A minibinder at the strand edge of phosphoglycerate mutase

The target is a 2,3-diphosphoglycerate-dependent phosphoglycerate mutase from Gammaproteobacteria. All structures and binding effects described here are model predictions, not experimental observations.

Target sequence: MSRSIWFVRHAQSEYNQKKLFTGWHDPNLTEHGIEKAQQLKKDLEGINFSHVFSSPLKRAYSTAMILAHEDKIVVDERLKERSYGDWSAKNKEEVKAIEGEENYRAARRGWNTSPPNGESLKDVSIRVKPFIENLPEQGNILVVSHGNTIRAISVLFGINSEESVSSFEIKVGTVLKV

Starting design, 66 residues: MSIDFEELQELFQENYLEVINYFQDLADEEDMTLIIYYFRDDDGRPAIELRVRINGKRRRFYKRLR

The predicted pose of the binder on its target:
Amino acid sequence: MSRSIWFVRHAQSEYNQKKLFTGWHDPNLTEHGIEKAQQLKKDLEGINFSHVFSSPLKRAYSTAMILAHEDKIVVDERLKERSYGDWSAKNKEEVKAIEGEENYRAARRGWNTSPPNGESLKDVSIRVKPFIENLPEQGNILVVSHGNTIRAISVLFGINSEESVSSFEIKVGTVLKV
Amino acid sequence: MSIDFEELQELFQENYLEVINYFQDLADEEDMTLIIYYFRDDDGRPAIELRVRINGKRRRFYKRLR
């Protein structure tokens, strides 16, 4: 018996399209995002997912509803995106200009630094770790979540170190399978 | 599309993150899906595989990590 875990970053949302930090804000998928998620469903055709988990945020849940049958989806709050705190809904280039390059990179990409009133990547790893530890031991498991949450998960699985994760990106609609 | 997959195979061995990022940057502009596989091979060694579907064609890149 074997296990596979398929981590999917949700499809494009309105904030992604507008280059805004999203965090716990709850925008809808764009029409382009829906089309791309439907294509992803076709690319995953043939995989029988025994369990499906999703972040409660609409962009993730809507992606999960495209990829799987609604009655199979289990929502888990620990799968939410990193909170961007005071950066939420702000334009990424405007925040970068205000904060300066070094502070911006440390908070956006690094392990230990958070946006003001937000979460660090380490904080995300702490809340998501028990979710990972309690996953079924067998079967194909689908987990629809967010970019930074998947980056934190990559560290928990040893795919990245706390240092190398700063260079690791998962864009909308990309899958990390472990 | 003018992608040299043989050149990218060589680059994947040298710097797989660069190839992964290359395809992720193309994804919005092409009919493309990326799946990044991380697994332990038969010898227990970590490995990474990138599977790309682009314009109806499927390509695979594989590297055993040290």

The binder lays its first strand alongside the target's last, with backbone hydrogen bonds from binder L34, I36 and Y38 to target V175 and K177. Side chains along this binder strand rest on target W6, I159 and V175 through K177. From the binder's second helix, Q24 and D25 reach the target loop around K171, while binder T33 and R53 meet D43 on a target helix. Each design is compared with the reference, the best design so far, and mutations always refer to the binder.

1. T33→E + Y38→V + R53→N is predicted to be harmful. A hydrogen bond and a salt bridge to target D43 give way to a nearby like charge, binder E33. The pose changes, and position 38 leaves target I159 and K177 for I5, F7 and F157. Repulsion and the missing aromatic ring may both contribute.

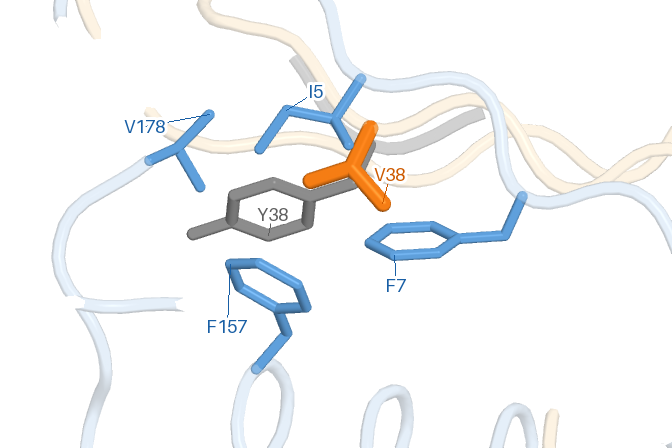
Y38→V near target I5, F7 and F157, with the old binder laid onto the new pose (old side chain gray, new orange, target residues blue). In every panel, a dashed line is a polar contact in that particular model; the text counts only contacts that most of the models share.

2. I36→W gives a large predicted loss. Isoleucine sits within the paired strand, against target L176, whereas the tryptophan design cannot be placed reliably. The indole is probably too bulky for this space.

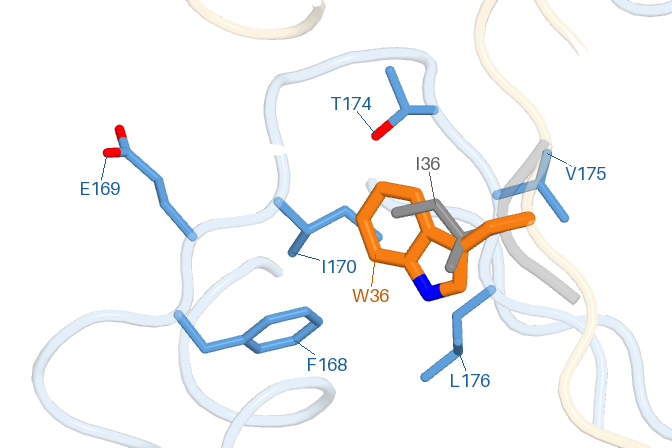
I36→W among target F168, I170, V175 and L176.

3. L34→R is computed to be unfavorable. Arginine keeps the backbone bond to target V175 and adds hydrogen bonds to target T174 and the V172 backbone. These contacts do not explain the loss, though partly burying a charge could be costly.

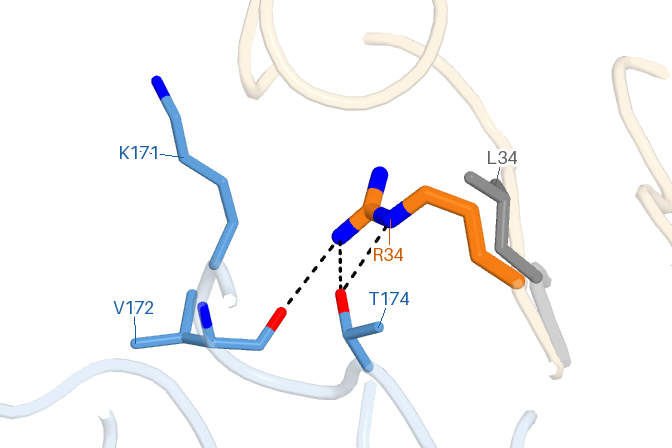
L34→R beside target K171, V172 and T174.

4. Y38→E is predicted to be very harmful. Tyrosine lies against target I159 at one end of the strand pairing, and with glutamate no dependable pose emerges. A carboxylate is presumably a poor partner for this nonpolar patch.

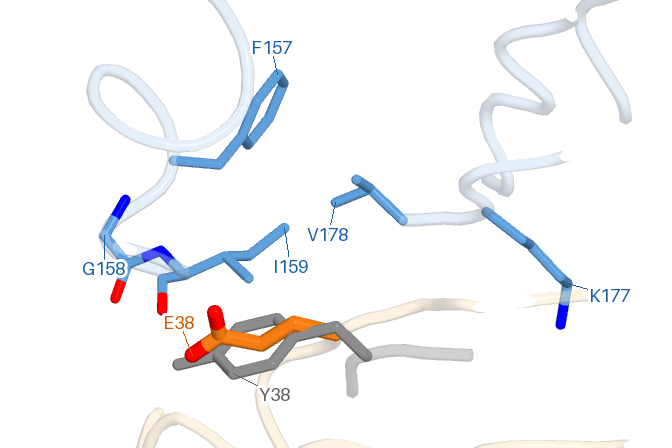
Y38→E near target F157, I159 and K177.

5. L11→Y + Q24→E + I54→Y brings a large predicted loss, leaving the binder's placement uncertain. Of the original residues, only Q24 has steady contacts, hydrogen bonding to target T174 and the backbone of E169 and K171. Losing its amide donor is a plausible cause, but the other mutations could disturb the binder's fold.

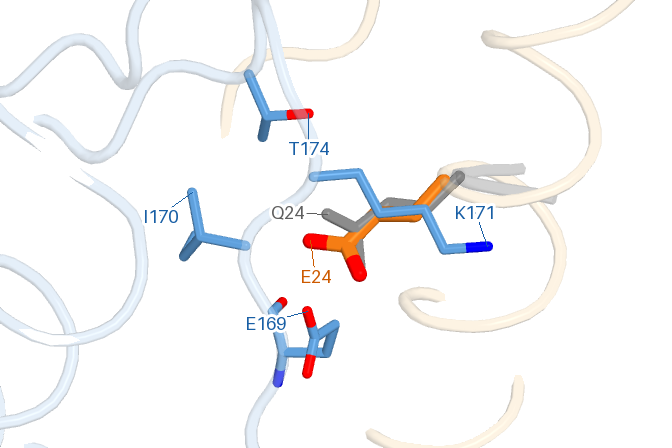
Q24→E, laid onto the earlier pose, near target E169, K171 and T174.

6. T33→Y + I35→M + Y38→W is computed to be unfavorable. The new side chains find additional partners, including target L40, L44 and F168 respectively. However, hydrogen bonds disappear between binder positions 30, 33 and 34 and target K36, D43 and V175. The added bulk may pry the strand from its seat.

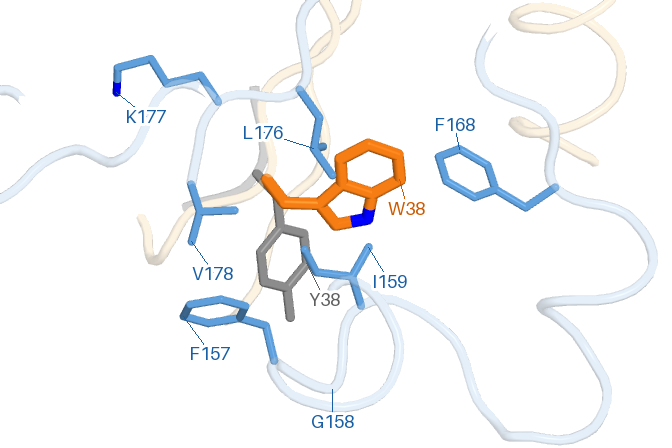
Y38→W among target I159, F168 and L176.

7. L34→V is a predicted gain and becomes the reference. The backbone bond to target V175 stays, and both V34 and Q24 of the binder now press against target T174, although binder I35 leaves target W6. A β-branched residue favors strand geometry and may fit this spot more neatly.

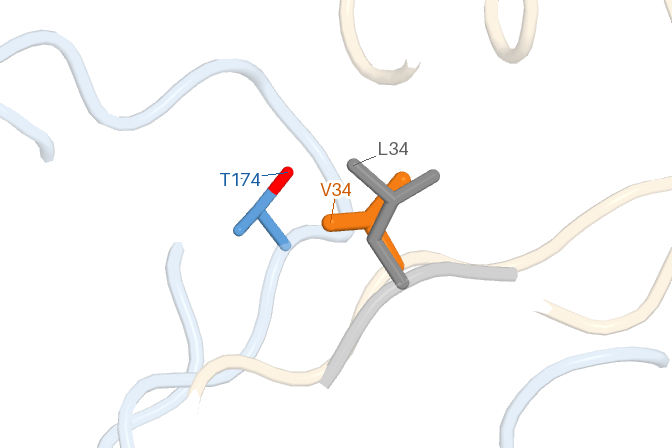
L34→V beside target T174.

8. V34→F is computed to be strongly unfavorable. The ring still touches target T174, but the backbone bond to target V175 is gone, as is the packing of binder Q24 against that threonine. Phenylalanine seems to hold the strands apart.

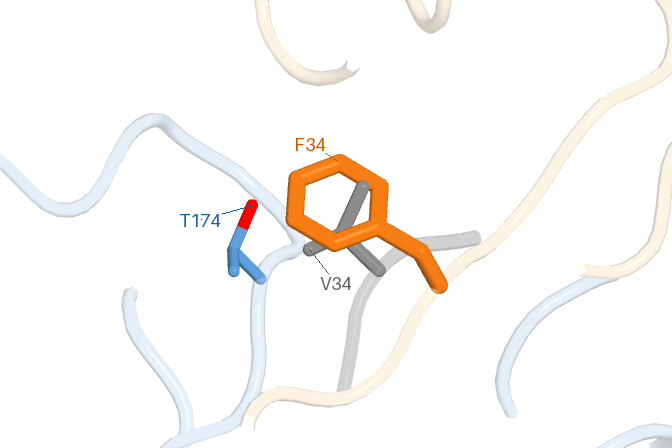
V34→F beside target T174.

9. L17→I is predicted to be harmless, and the reference stands. This helix position keeps target F168 and adds S167, while binder N21 gains hydrogen bonds to the same stretch of target backbone. The extra contacts bring no evident advantage.

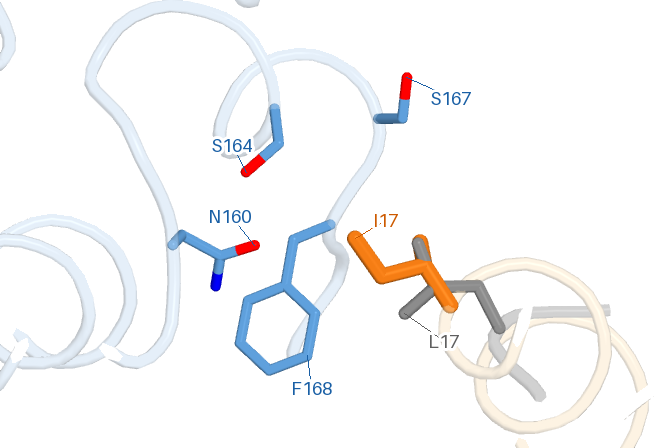
L17→I near target S167 and F168.

10. A27→S + M32→I + V34→I is computed to be neutral and is not kept. Position 27 bonds to target K36 through its backbone, which serine does too, and loop position 32 only grazes the target either way. Isoleucine at 34 preserves valine's contacts with target T174 and V175.

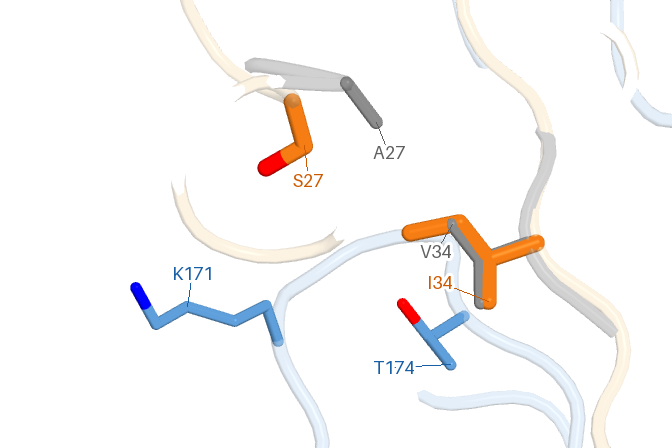
V34→I and A27→S with target K171 and T174.

11. N21→E + Q24→E + D31→E produces a large predicted loss. The binder sits differently: position 24 trades its hydrogen bonds for a salt bridge to target R9, position 21 moves to target R109 and R151, and position 31 loses its bond to target Q39. Suspicion again falls on Q24→E, though it is not isolated.

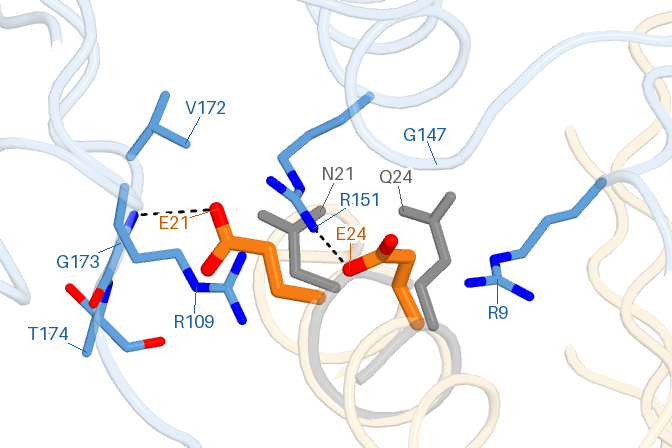
Q24→E and N21→E near target R9, R109 and R151, with the old binder laid onto the new pose.

12. T33→F + I36→Q + Y38→L is predicted to be very harmful. The strands stay paired, but position 33 loses its hydrogen bond to target D43, position 36 leaves target L176, and binder Q36 replaces Q24 as partner of the target E169 backbone. A polar amide in nonpolar surroundings may be part of the cost.

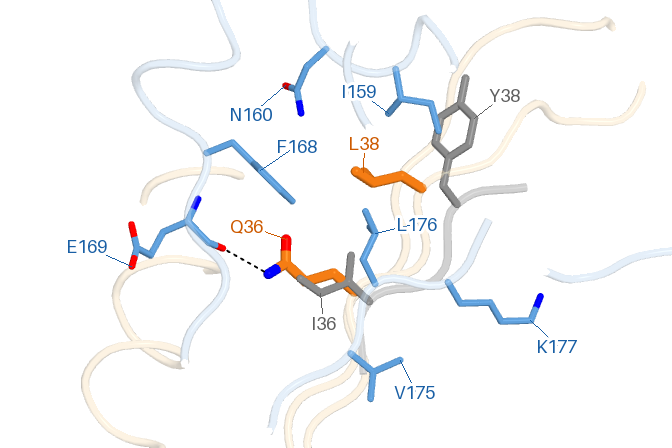
I36→Q and Y38→L among target I159, F168, E169 and L176.

13. V34→I alone is predicted to be harmless, and valine stays. Contacts from this position to target T174 and V175 persist. Since isoleucine matches valine while its isomer leucine falls short, β-branching appears to matter.

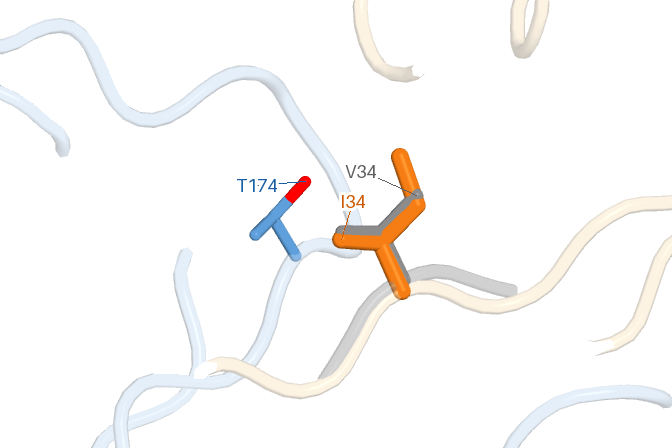
V34→I beside target T174.

14. I36→L is computed to be neutral and is not adopted. Leucine retains the backbone pairing and the contact with target L176, and also reaches target F168. This position apparently accepts either branching pattern in a medium-sized aliphatic residue.

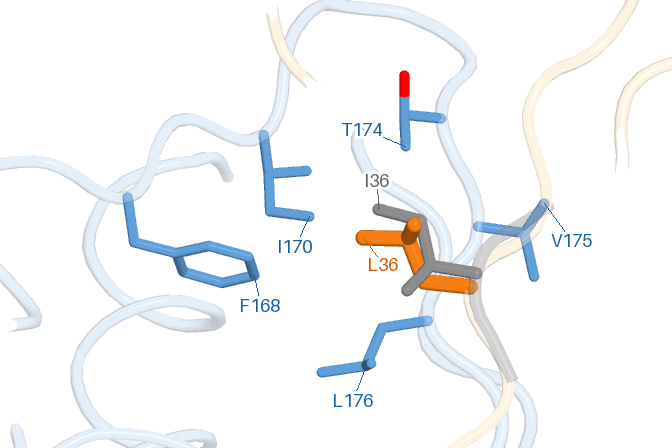
I36→L among target F168, V175 and L176.

15. L11→R + L17→I + D28→E is predicted to be helpful, and all three pass into the reference. Position 11 has no steady target contact before or after, and position 17 again adds target S167. On the second helix, position 28 exchanges a backbone bond to target H32 for a salt bridge to target K171. As L17→I alone is neutral, glutamate's longer reach is a likely explanation, although an effect of binder R11 cannot be excluded.

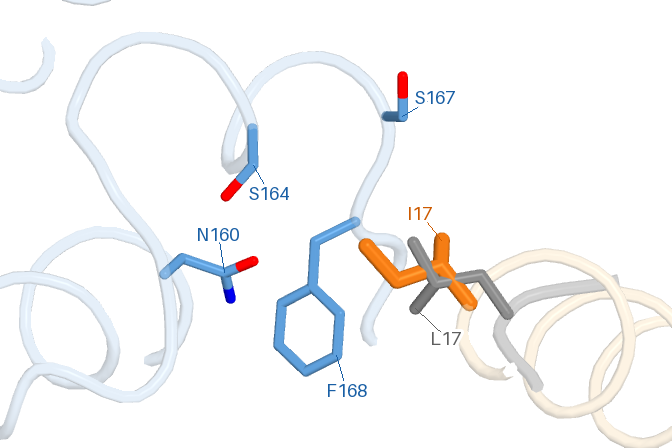
L17→I with target N160, S164, S167 and F168.

16. Q24→M + D31→N + V34→M is computed to be strongly unfavorable. Methionine at 24 still lies along target E169 to K171 and T174, but forms none of glutamine's hydrogen bonds. Position 31 remains peripheral, while 34 stays paired and touches target T174. The lost amide at 24 and lost β-branch at 34 could both contribute.

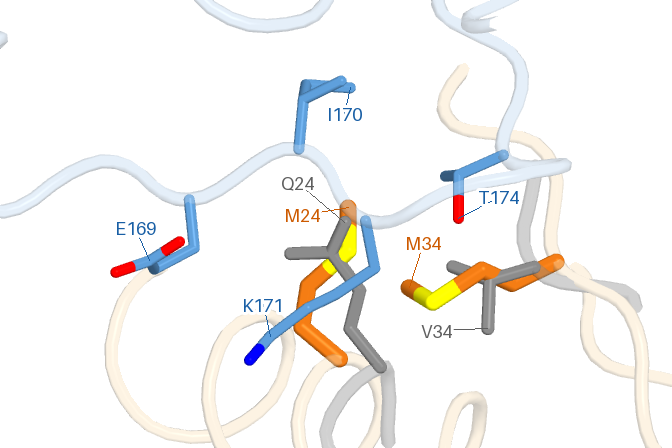
Q24→M and V34→M near target E169, I170, K171 and T174.

17. M32→V yields a predicted gain and is carried forward. Both residues bond to target K36 through the backbone. Elsewhere, binder V34 regains the contact with target T174 that it lost in design 15, while binder I17 and N21 shed contacts with target S167 to E169. The contacts offer no clear explanation, but valine may steady the loop leading into the strand.

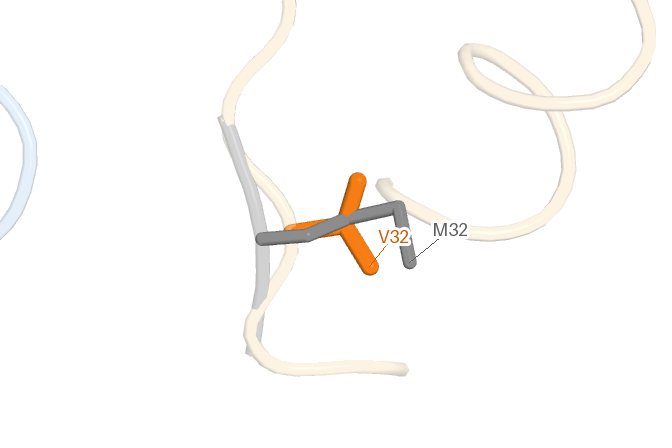
M32→V, with no target residue close enough to draw.

The best design overall is design 17, which carries L11→R + L17→I + D28→E + M32→V + L34→V. It represents a large predicted gain over the start, and its interface is modelled with confidence.

Final design: MSIDFEELQERFQENYIEVINYFQDLAEEEDVTVIIYYFRDDDGRPAIELRVRINGKRRRFYKRLR

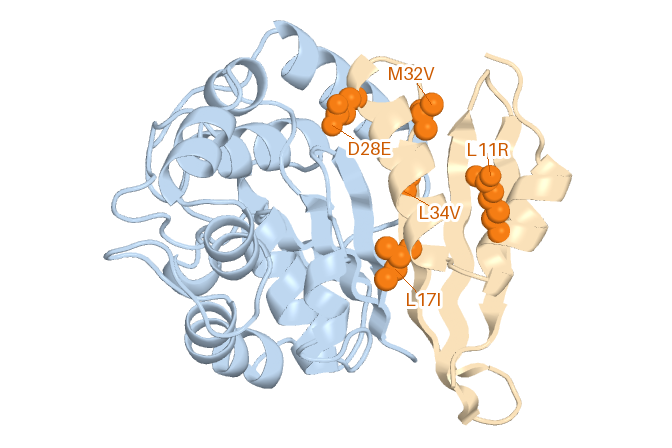
The final complex, with the target pale blue, the binder pale orange and side chains that differ from the start as orange spheres.

The predictions favor a binder strand that pairs with target V175 and K177 and carries closely fitted side chains. That means valine or isoleucine at binder position 34, beside target T174; isoleucine or leucine at 36, against target L176; and tyrosine at 38, against target I159. Binder I35 and Y37 complete the packing, and valine is preferred to methionine at 32 in the preceding loop.

Around the strand, the favored designs keep binder Q24 for hydrogen bonds to the target loop, acidic residues at 25 and 28 for target K171, and binder T33 and R53 for target D43, although none of these is tested alone. The predictions argue against phenylalanine or arginine at 34, tryptophan at 36 and glutamate at 38. With less certainty, they also discourage replacing the amide at 24 or facing target D43 with an acid.